# Designing a nanobody against a CENP-V/GFA domain protein

The target is a CENP-V/GFA domain-containing protein from Rhodobacterales.

Target sequence: MALDGYCLCGACRYEIDDDAVDWQALCVCESCRRASGAPVVGWMGVARDGFRWTGDEPGRFASSPGVMRSFCPTCGTPLTFSTDKREHQIDVLAATLSDPAVFRPERVDFADEALDWHGLHISLPPSS

Starting nanobody, numbered sequentially along the chain: EVQLVESGGGLVQAGGSLRLSCVASGIDIRLYDIAWYRQPPGNERDWVATIGTRRIYYADSVKGRFTVSRDNAKNTLYLQMNSLEPEDTATYYCWDYLREIWGQGTLVTVSS

The predicted pose of the binder on its target:
Amino acid sequence: MALDGYCLCGACRYEIDDDAVDWQALCVCESCRRASGAPVVGWMGVARDGFRWTGDEPGRFASSPGVMRSFCPTCGTPLTFSTDKREHQIDVLAATLSDPAVFRPERVDFADEALDWHGLHISLPPSS
Amino acid sequence: EVQLVESGGGLVQAGGSLRLSCVASGIDIRLYDIAWYRQPPGNERDWVATIGTRRIYYADSVKGRFTVSRDNAKNTLYLQMNSLEPEDTATYYCWDYLREIWGQGTLVTVSS
Repeated sequence: MALDGYCLCGACRYEIDDDAVDWQALCVCESCRRASGAPVVGWMGVARDGFRWTGDEPGRFASSPGVMRSFCPTCGTPLTFSTDKREHQIDVLAATLSDPAVFRPERVDFADEALDWHGLHISLPPSS
Repeated sequence: EVQLVESGGGLVQAGGSLRLSCVASGIDIRLYDIAWYRQPPGNERDWVATIGTRRIYYADSVKGRFTVSRDNAKNTLYLQMNSLEPEDTATYYCWDYLREIWGQGTLVTVSS
């Protein structure tokens, strides 16, 4: 079962092959906050050979040496992260999936940086 | 504190095999991508392979000759190197991308 996702306005779209999702994580670090405007984000690490854009080409921003972030240039939705230190993967923001309920994070990265003002109870689903 | 400790390097003849180990502490290797890199003499570090949660990735130069595996009980990653060539001579390192932590390296020398 392939996955797909899109930005707020629908212009940028992507597909992910069935077996391409490698890891799934929540991240609460400062870089993710600034890139998204959210206190927590969900990432899927996806094999690059199983990822493709299927709509409009995204905008791209080189946020630091070797790092590229993609977003919709029309509506601003952030979509992906990549780094030359993991050329085989592209990281996809799970909240942009057509069916985000399939996302099953396996870890929380930088958990001690979590903001406490949002009142959310952040926990991982049970291990399978 | 996360630490990665490589071992198993040595001198081997071309065509031979060698198995490297990377013992991790302070990190559960089932949950994080850990990579093997190598640094040939006088060159930059080159990516060799990554073991992820569900997938294993290989550089083209080693595909079919090198195999990554792990032993979860020992929290240890392995690199099995077969059909070694002189060009495989390098110091081999483990790498944890998220934490940007390298091991100390283990030297592999492949003689012709």

All structures and binding effects described here are computed predictions, and none has been measured.

## CDR1 and CDR2 around target D22

The first variant carries R54N, in the nanobody's CDR2. The arginine lies against target D22, shares backbone hydrogen bonds with it, and forms a salt bridge with target E106. The mutation is predicted to weaken binding, so the starting sequence remains the working design. The variant cannot be placed reliably on the target, but a short, neutral asparagine would give up the salt bridge, which is a plausible cost.

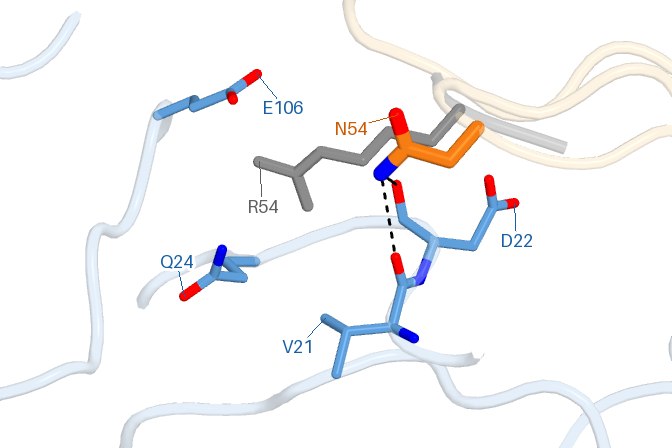
R54N beside target D22 and E106, with the old side chain gray, the new one orange and target residues blue. Throughout, dashed lines are the polar contacts of just the one model drawn; the text goes by what most predictions agree on, which may be fewer bonds.

Next, D33N is paired with E100D. Binder D33 hydrogen-bonds to target Q89 and sits near the like charge of target D22, while E100 in CDR3 has no stable partner. The pair is predicted to be advantageous and joins the working design. N33 keeps the bond to target Q89 and adds one to D22, whereas binder D100 remains unengaged. The mutations are not separated, but the likely gain is an amide donating a hydrogen bond where carboxylates had repelled each other.

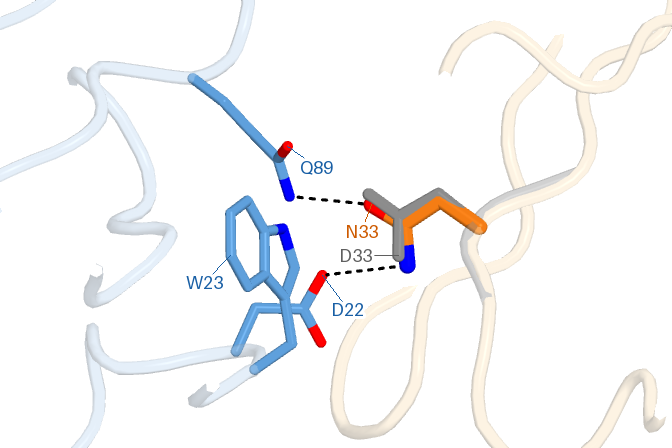
D33N with target D22, W23 and Q89.

T53D and Y97K change a threonine whose backbone bonds to target D22 and a tyrosine resting against target R86. Together they are predicted to be severely damaging. No dependable complex emerges, though either could bring like charges together: the aspartate near target D22, the lysine near target R86.

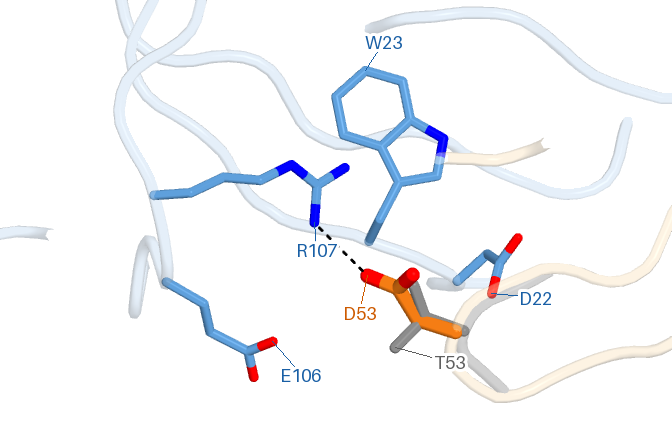
T53D among target D22, W23, E106 and R107.

Y32F and Y57D replace two tyrosines. Y32 leans on target R107, and Y57 hydrogen-bonds to target D22 and Q89 while lying against H88 and Q89. Predicted binding falls sharply. The bound arrangement is uncertain, but Y57D looks the harsher change, removing a ring and putting an acid near target D22.

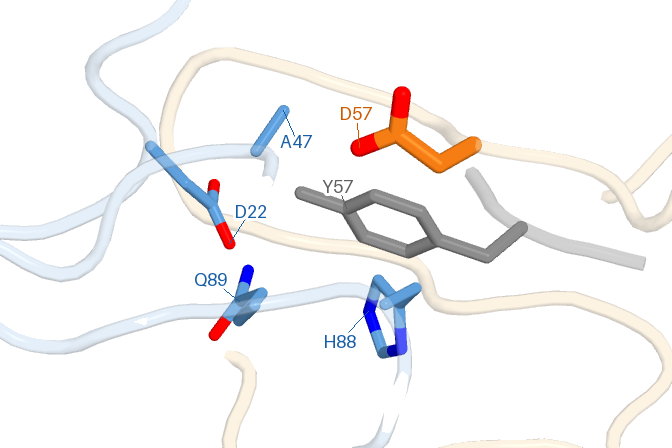
Y57D with target D22, A47, H88 and Q89.

Another variant combines N33Q, R54S and Y97F. N33 bonds to target D22 and Q89, R54 engages target D22 and E106, and Y97 touches target R86. The combination is predicted to weaken binding. Q33 keeps target Q89 and meets W23 but loses D22, while F97 still touches target R86. S54 hydrogen-bonds to target V21 and D22, and binder T53 and R55 also gain contacts with D22. These additions apparently fail to repay the losses, which include the salt bridge to target E106.

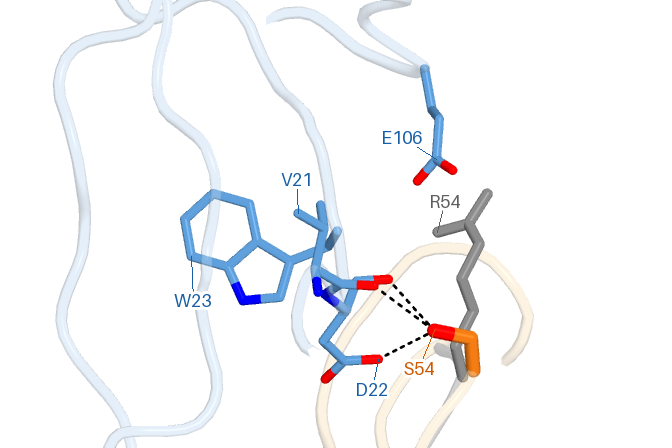
R54S beside target V21, D22, W23 and E106.

I29F comes with N33D and D100E, which restore the starting residues. Of the three side chains replaced, only N33 steadily touches the target, at D22 and Q89. This variant is predicted to be damaging. F29 and E100 find no lasting partner, and D33 again puts its charge near target D22, making renewed repulsion the simplest explanation.

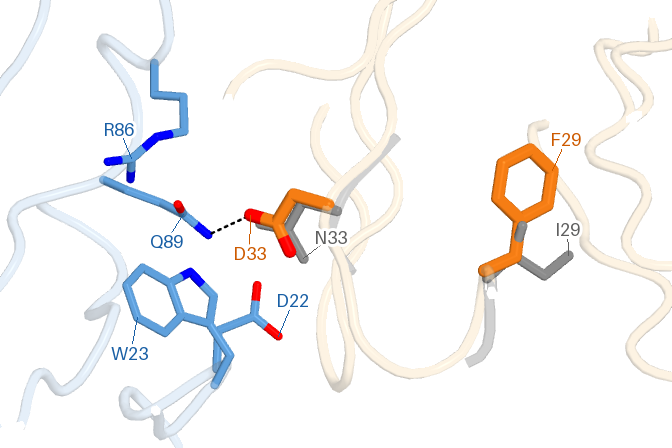
N33D and I29F, shown with target D22, W23, R86 and Q89.

Y32L, G52Y and L98M span all three CDRs. Y32 lies against target R107, G52 grazes target D22, and L98 rests on target D109 and F110. The prediction is for much weaker binding, with no well-defined complex. A tyrosine may not fit in the glycine's space, although the other mutations could contribute.

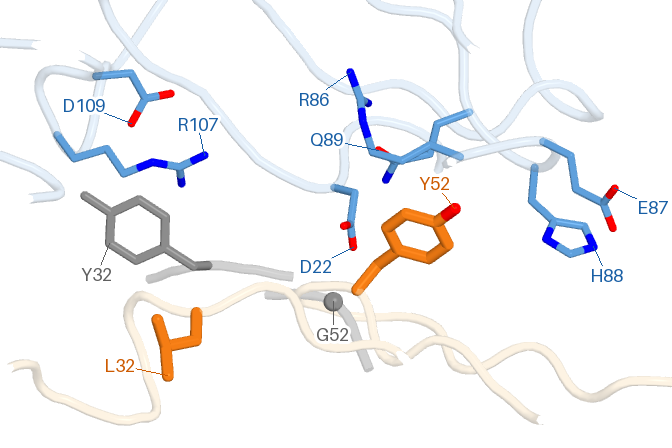
G52Y and Y32L with target residues including D22, H88, Q89 and R107.

## CDR2 along target D19 to W23

R55L stands alone. The arginine forms salt bridges with target D19 and D49, bonds to the D19 backbone and touches A20 and A47, while its own backbone bonds to target D22. The mutation is predicted to strengthen binding and is carried forward. Leucine keeps the backbone bond to target D22 and settles against A20 and D22. Exposed salt bridges often earn little once desolvation and side-chain ordering are paid for, so a compact nonpolar contact may be worth more here.

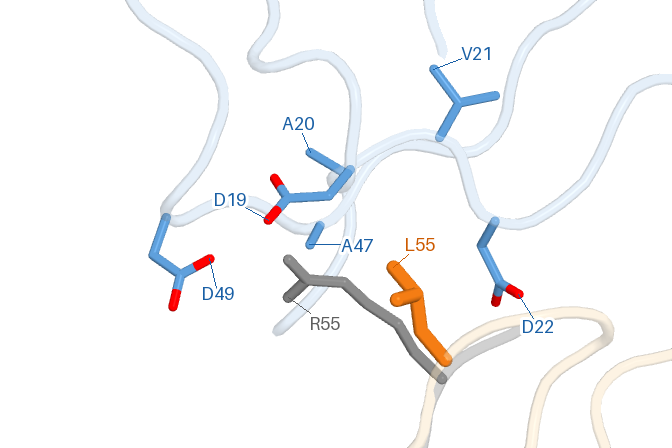
R55L with target D19, A20, D22, A47 and D49.

Y32W and G52K enlarge the residue against target R107 and the glycine that skims target D22. They are predicted to weaken binding greatly. The variant has no trustworthy placement, and crowding at either position is a reasonable guess.

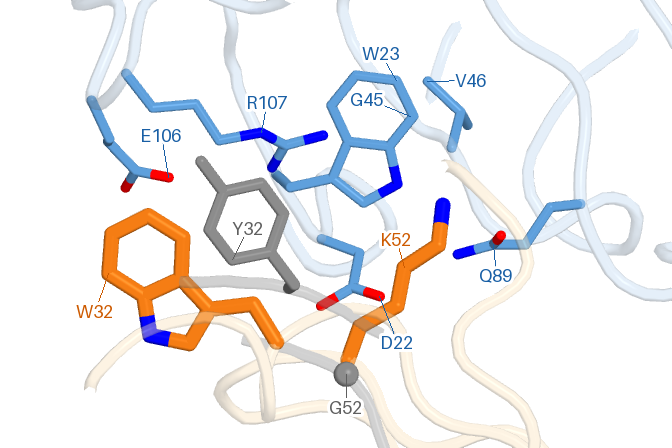
Y32W and G52K laid onto the earlier design's pose, with target D22, W23, Q89 and R107.

T53H and L55N alter residues whose backbones both bond to target D22. T53 also touches target W23, and L55 contacts target A20 and D22. Predicted binding suffers badly, and the new contacts cannot be assigned. Histidine may be too bulky beside the tryptophan, and asparagine offers little of leucine's nonpolar surface.

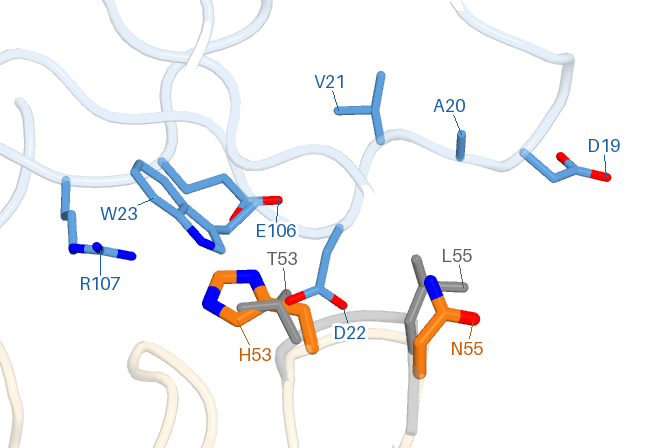
L55N and T53H along target D19 to W23.

L55Y is then combined with Y57F. The leucine sits against target A20 and D22; the tyrosine contacts target A47 and H88 and both touches and hydrogen-bonds to D22 and Q89. This pair is predicted to be highly damaging. Y55 trades target A20 for D19. F57 stays against target A47, H88 and Q89, but loses its hydrogen bonds and its contact with D22. The missing hydroxyl probably matters, though its effect is not isolated.

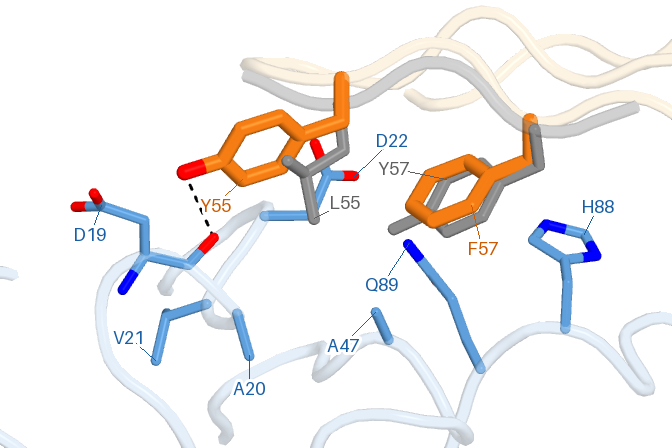
Y57F and L55Y with target D19, A20, D22, A47, H88 and Q89.

G52V, R54Y and W95R replace the glycine near target D22, the arginine engaging target D22 and E106, and a tryptophan against target K85. A large loss of binding is predicted. Without a reliable complex, the possible causes remain tangled: bulk at position 52, a lost salt bridge, and a positive charge beside the target lysine.

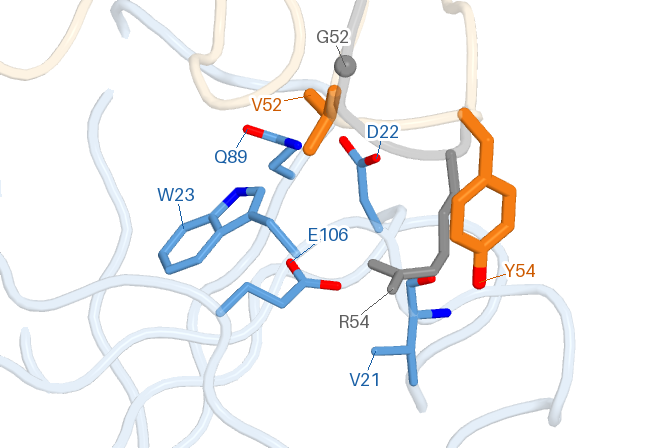
R54Y and G52V laid onto the earlier design's pose, with target D22, W23 and E106.

## Target W23, Q89 and the basic pair K85 and R86

I34L, T53V and Y97E arrive together. I34 has no stable target contact, T53 touches target W23 and bonds through its backbone to D22, and Y97 lies against target R86. The set is predicted to be advantageous, and all three enter the working design. L34 stays unengaged, and V53 preserves the threonine's contacts with a wholly nonpolar side chain. E97 adds a salt bridge to target R86, and binder D100 now forms one with target K85. Matching acids to this basic pair plausibly helps, but no single mutation can take the credit.

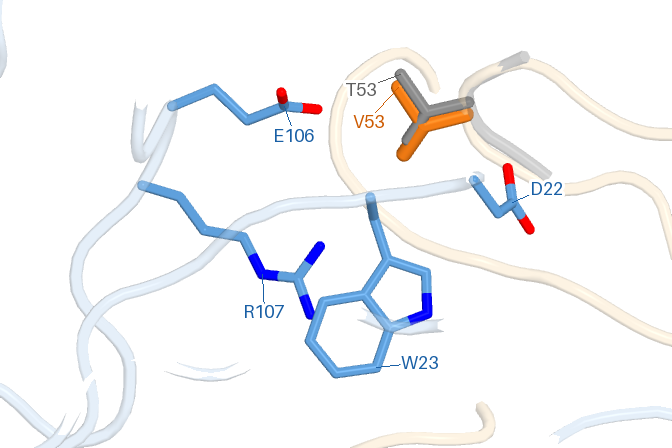
T53V beside target D22, W23, E106 and R107.

N33S and G52L both concern target D22, which N33 hydrogen-bonds to and G52 only brushes. Binding is predicted to weaken markedly, and the variant finds no convincing position. Serine may be too short to keep the bond. Every variant that enlarges G52 fares similarly, suggesting a tight space, though each carries other mutations.

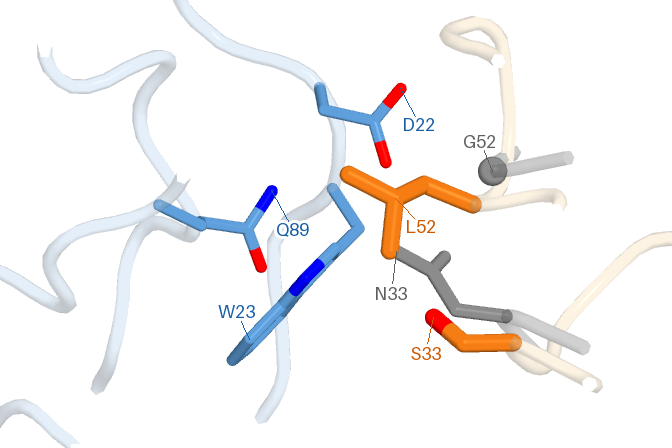
G52L and N33S with target D22, W23 and Q89.

L31E, N33F and T50S change residues that hydrogen-bond to target R107, D22 and H88 respectively, L31 through its backbone. The trio is predicted to be very damaging. E31 keeps the backbone bond, F33 lies against target R86 and Q89 without bonding to D22, and S50 loses target H88. Elsewhere, binder Y37 and Y57 lose their bonds to target K85 and D22, and binder L55 leaves target A20. Such scattered losses suggest a shifted interface, perhaps pushed by the phenyl ring.

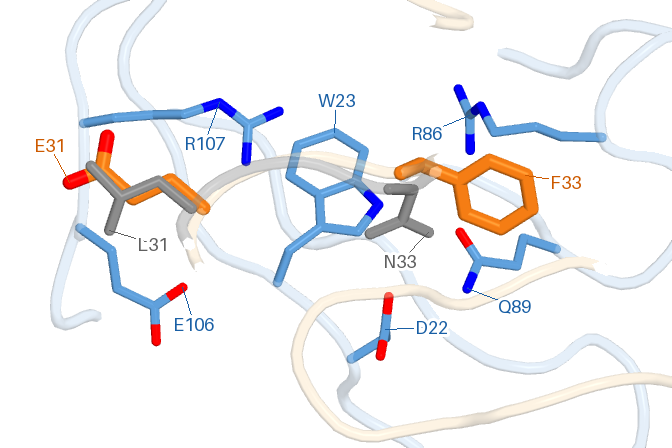
N33F and L31E with target D22, R86, Q89 and R107.

## CDR3 against target K85, R86, D109 and F110

L98N and D100T replace the leucine on target D109 and F110 and the aspartate paired with target K85. They are predicted to weaken binding. N98 hydrogen-bonds to target D109 but leaves F110, T100 has no steady partner, and binder N33 switches from target D22 to Q89. The new bond seems a poor exchange for nonpolar contact and a salt bridge.

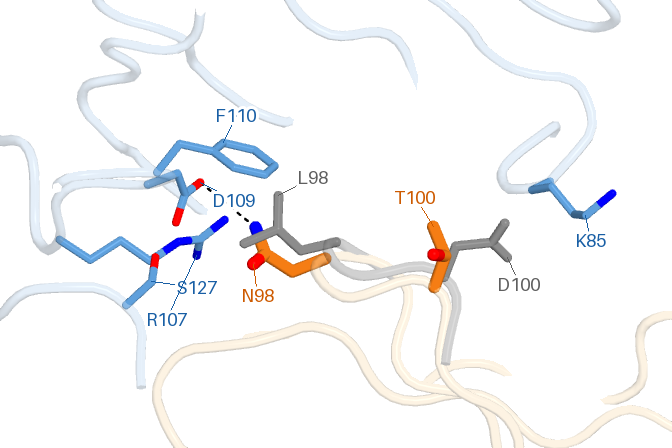
L98N and D100T with target K85, D109 and F110.

E97L changes only the glutamate that lies against target R86 and pairs with its charge. It is predicted to be severely damaging. Leucine touches target K85 and R86 without a salt bridge, and binder Y57 loses its hold on target D22. Charge pairing probably matters, but earlier working designs managed with tyrosine here, so side-chain shape and the disturbance at Y57 may also count.

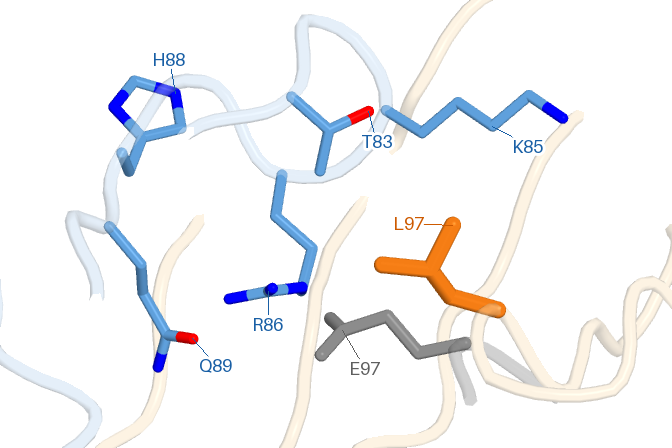
E97L among target T83, K85, R86, H88 and Q89.

## The whole interface

The best design carries D33N, I34L, T53V, R55L, Y97E and E100D. It is predicted to bind far better than the starting nanobody, and its interface is modelled with confidence.

Final sequence: EVQLVESGGGLVQAGGSLRLSCVASGIDIRLYNLAWYRQPPGNERDWVATIGVRLIYYADSVKGRFTVSRDNAKNTLYLQMNSLEPEDTATYYCWDELRDIWGQGTLVTVSS

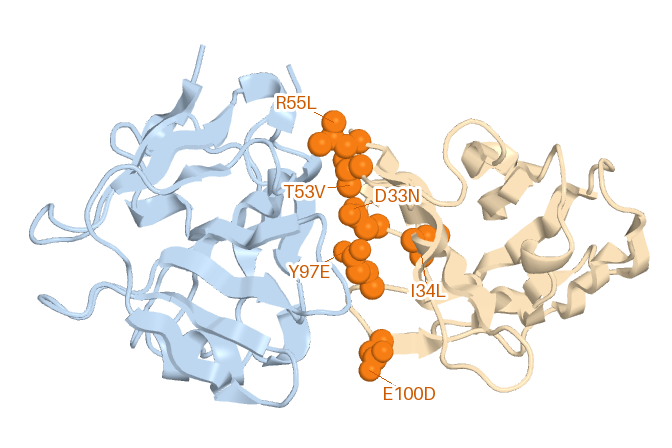
The final complex, with the target pale blue, the binder pale orange and side chains that differ from the start as orange spheres.

The predictions favor a binder that surrounds target D22 with hydrogen bonds, from a neutral amide at 33, the Y57 hydroxyl and the backbone of residues 53 to 55. Modest nonpolar side chains suit the flanking sites: V53 against target W23, L55 against target A20, and L98 against target F110. Favored charges complement the target's, with R54 facing target E106, and E97 and D100 facing target R86 and K85. The best design also retains Y32 against target R107, W47 and T50 at target H88, and Y37 and W95 at target K85.

The predictions disfavor acids near target D22, bulk in place of G52, a larger residue at 33, and removal of the charge at 54 or of the glutamate at 97. Only positions 54, 55 and 97 are tested by single mutations, so the other preferences are inferred from combined changes and modelled contacts.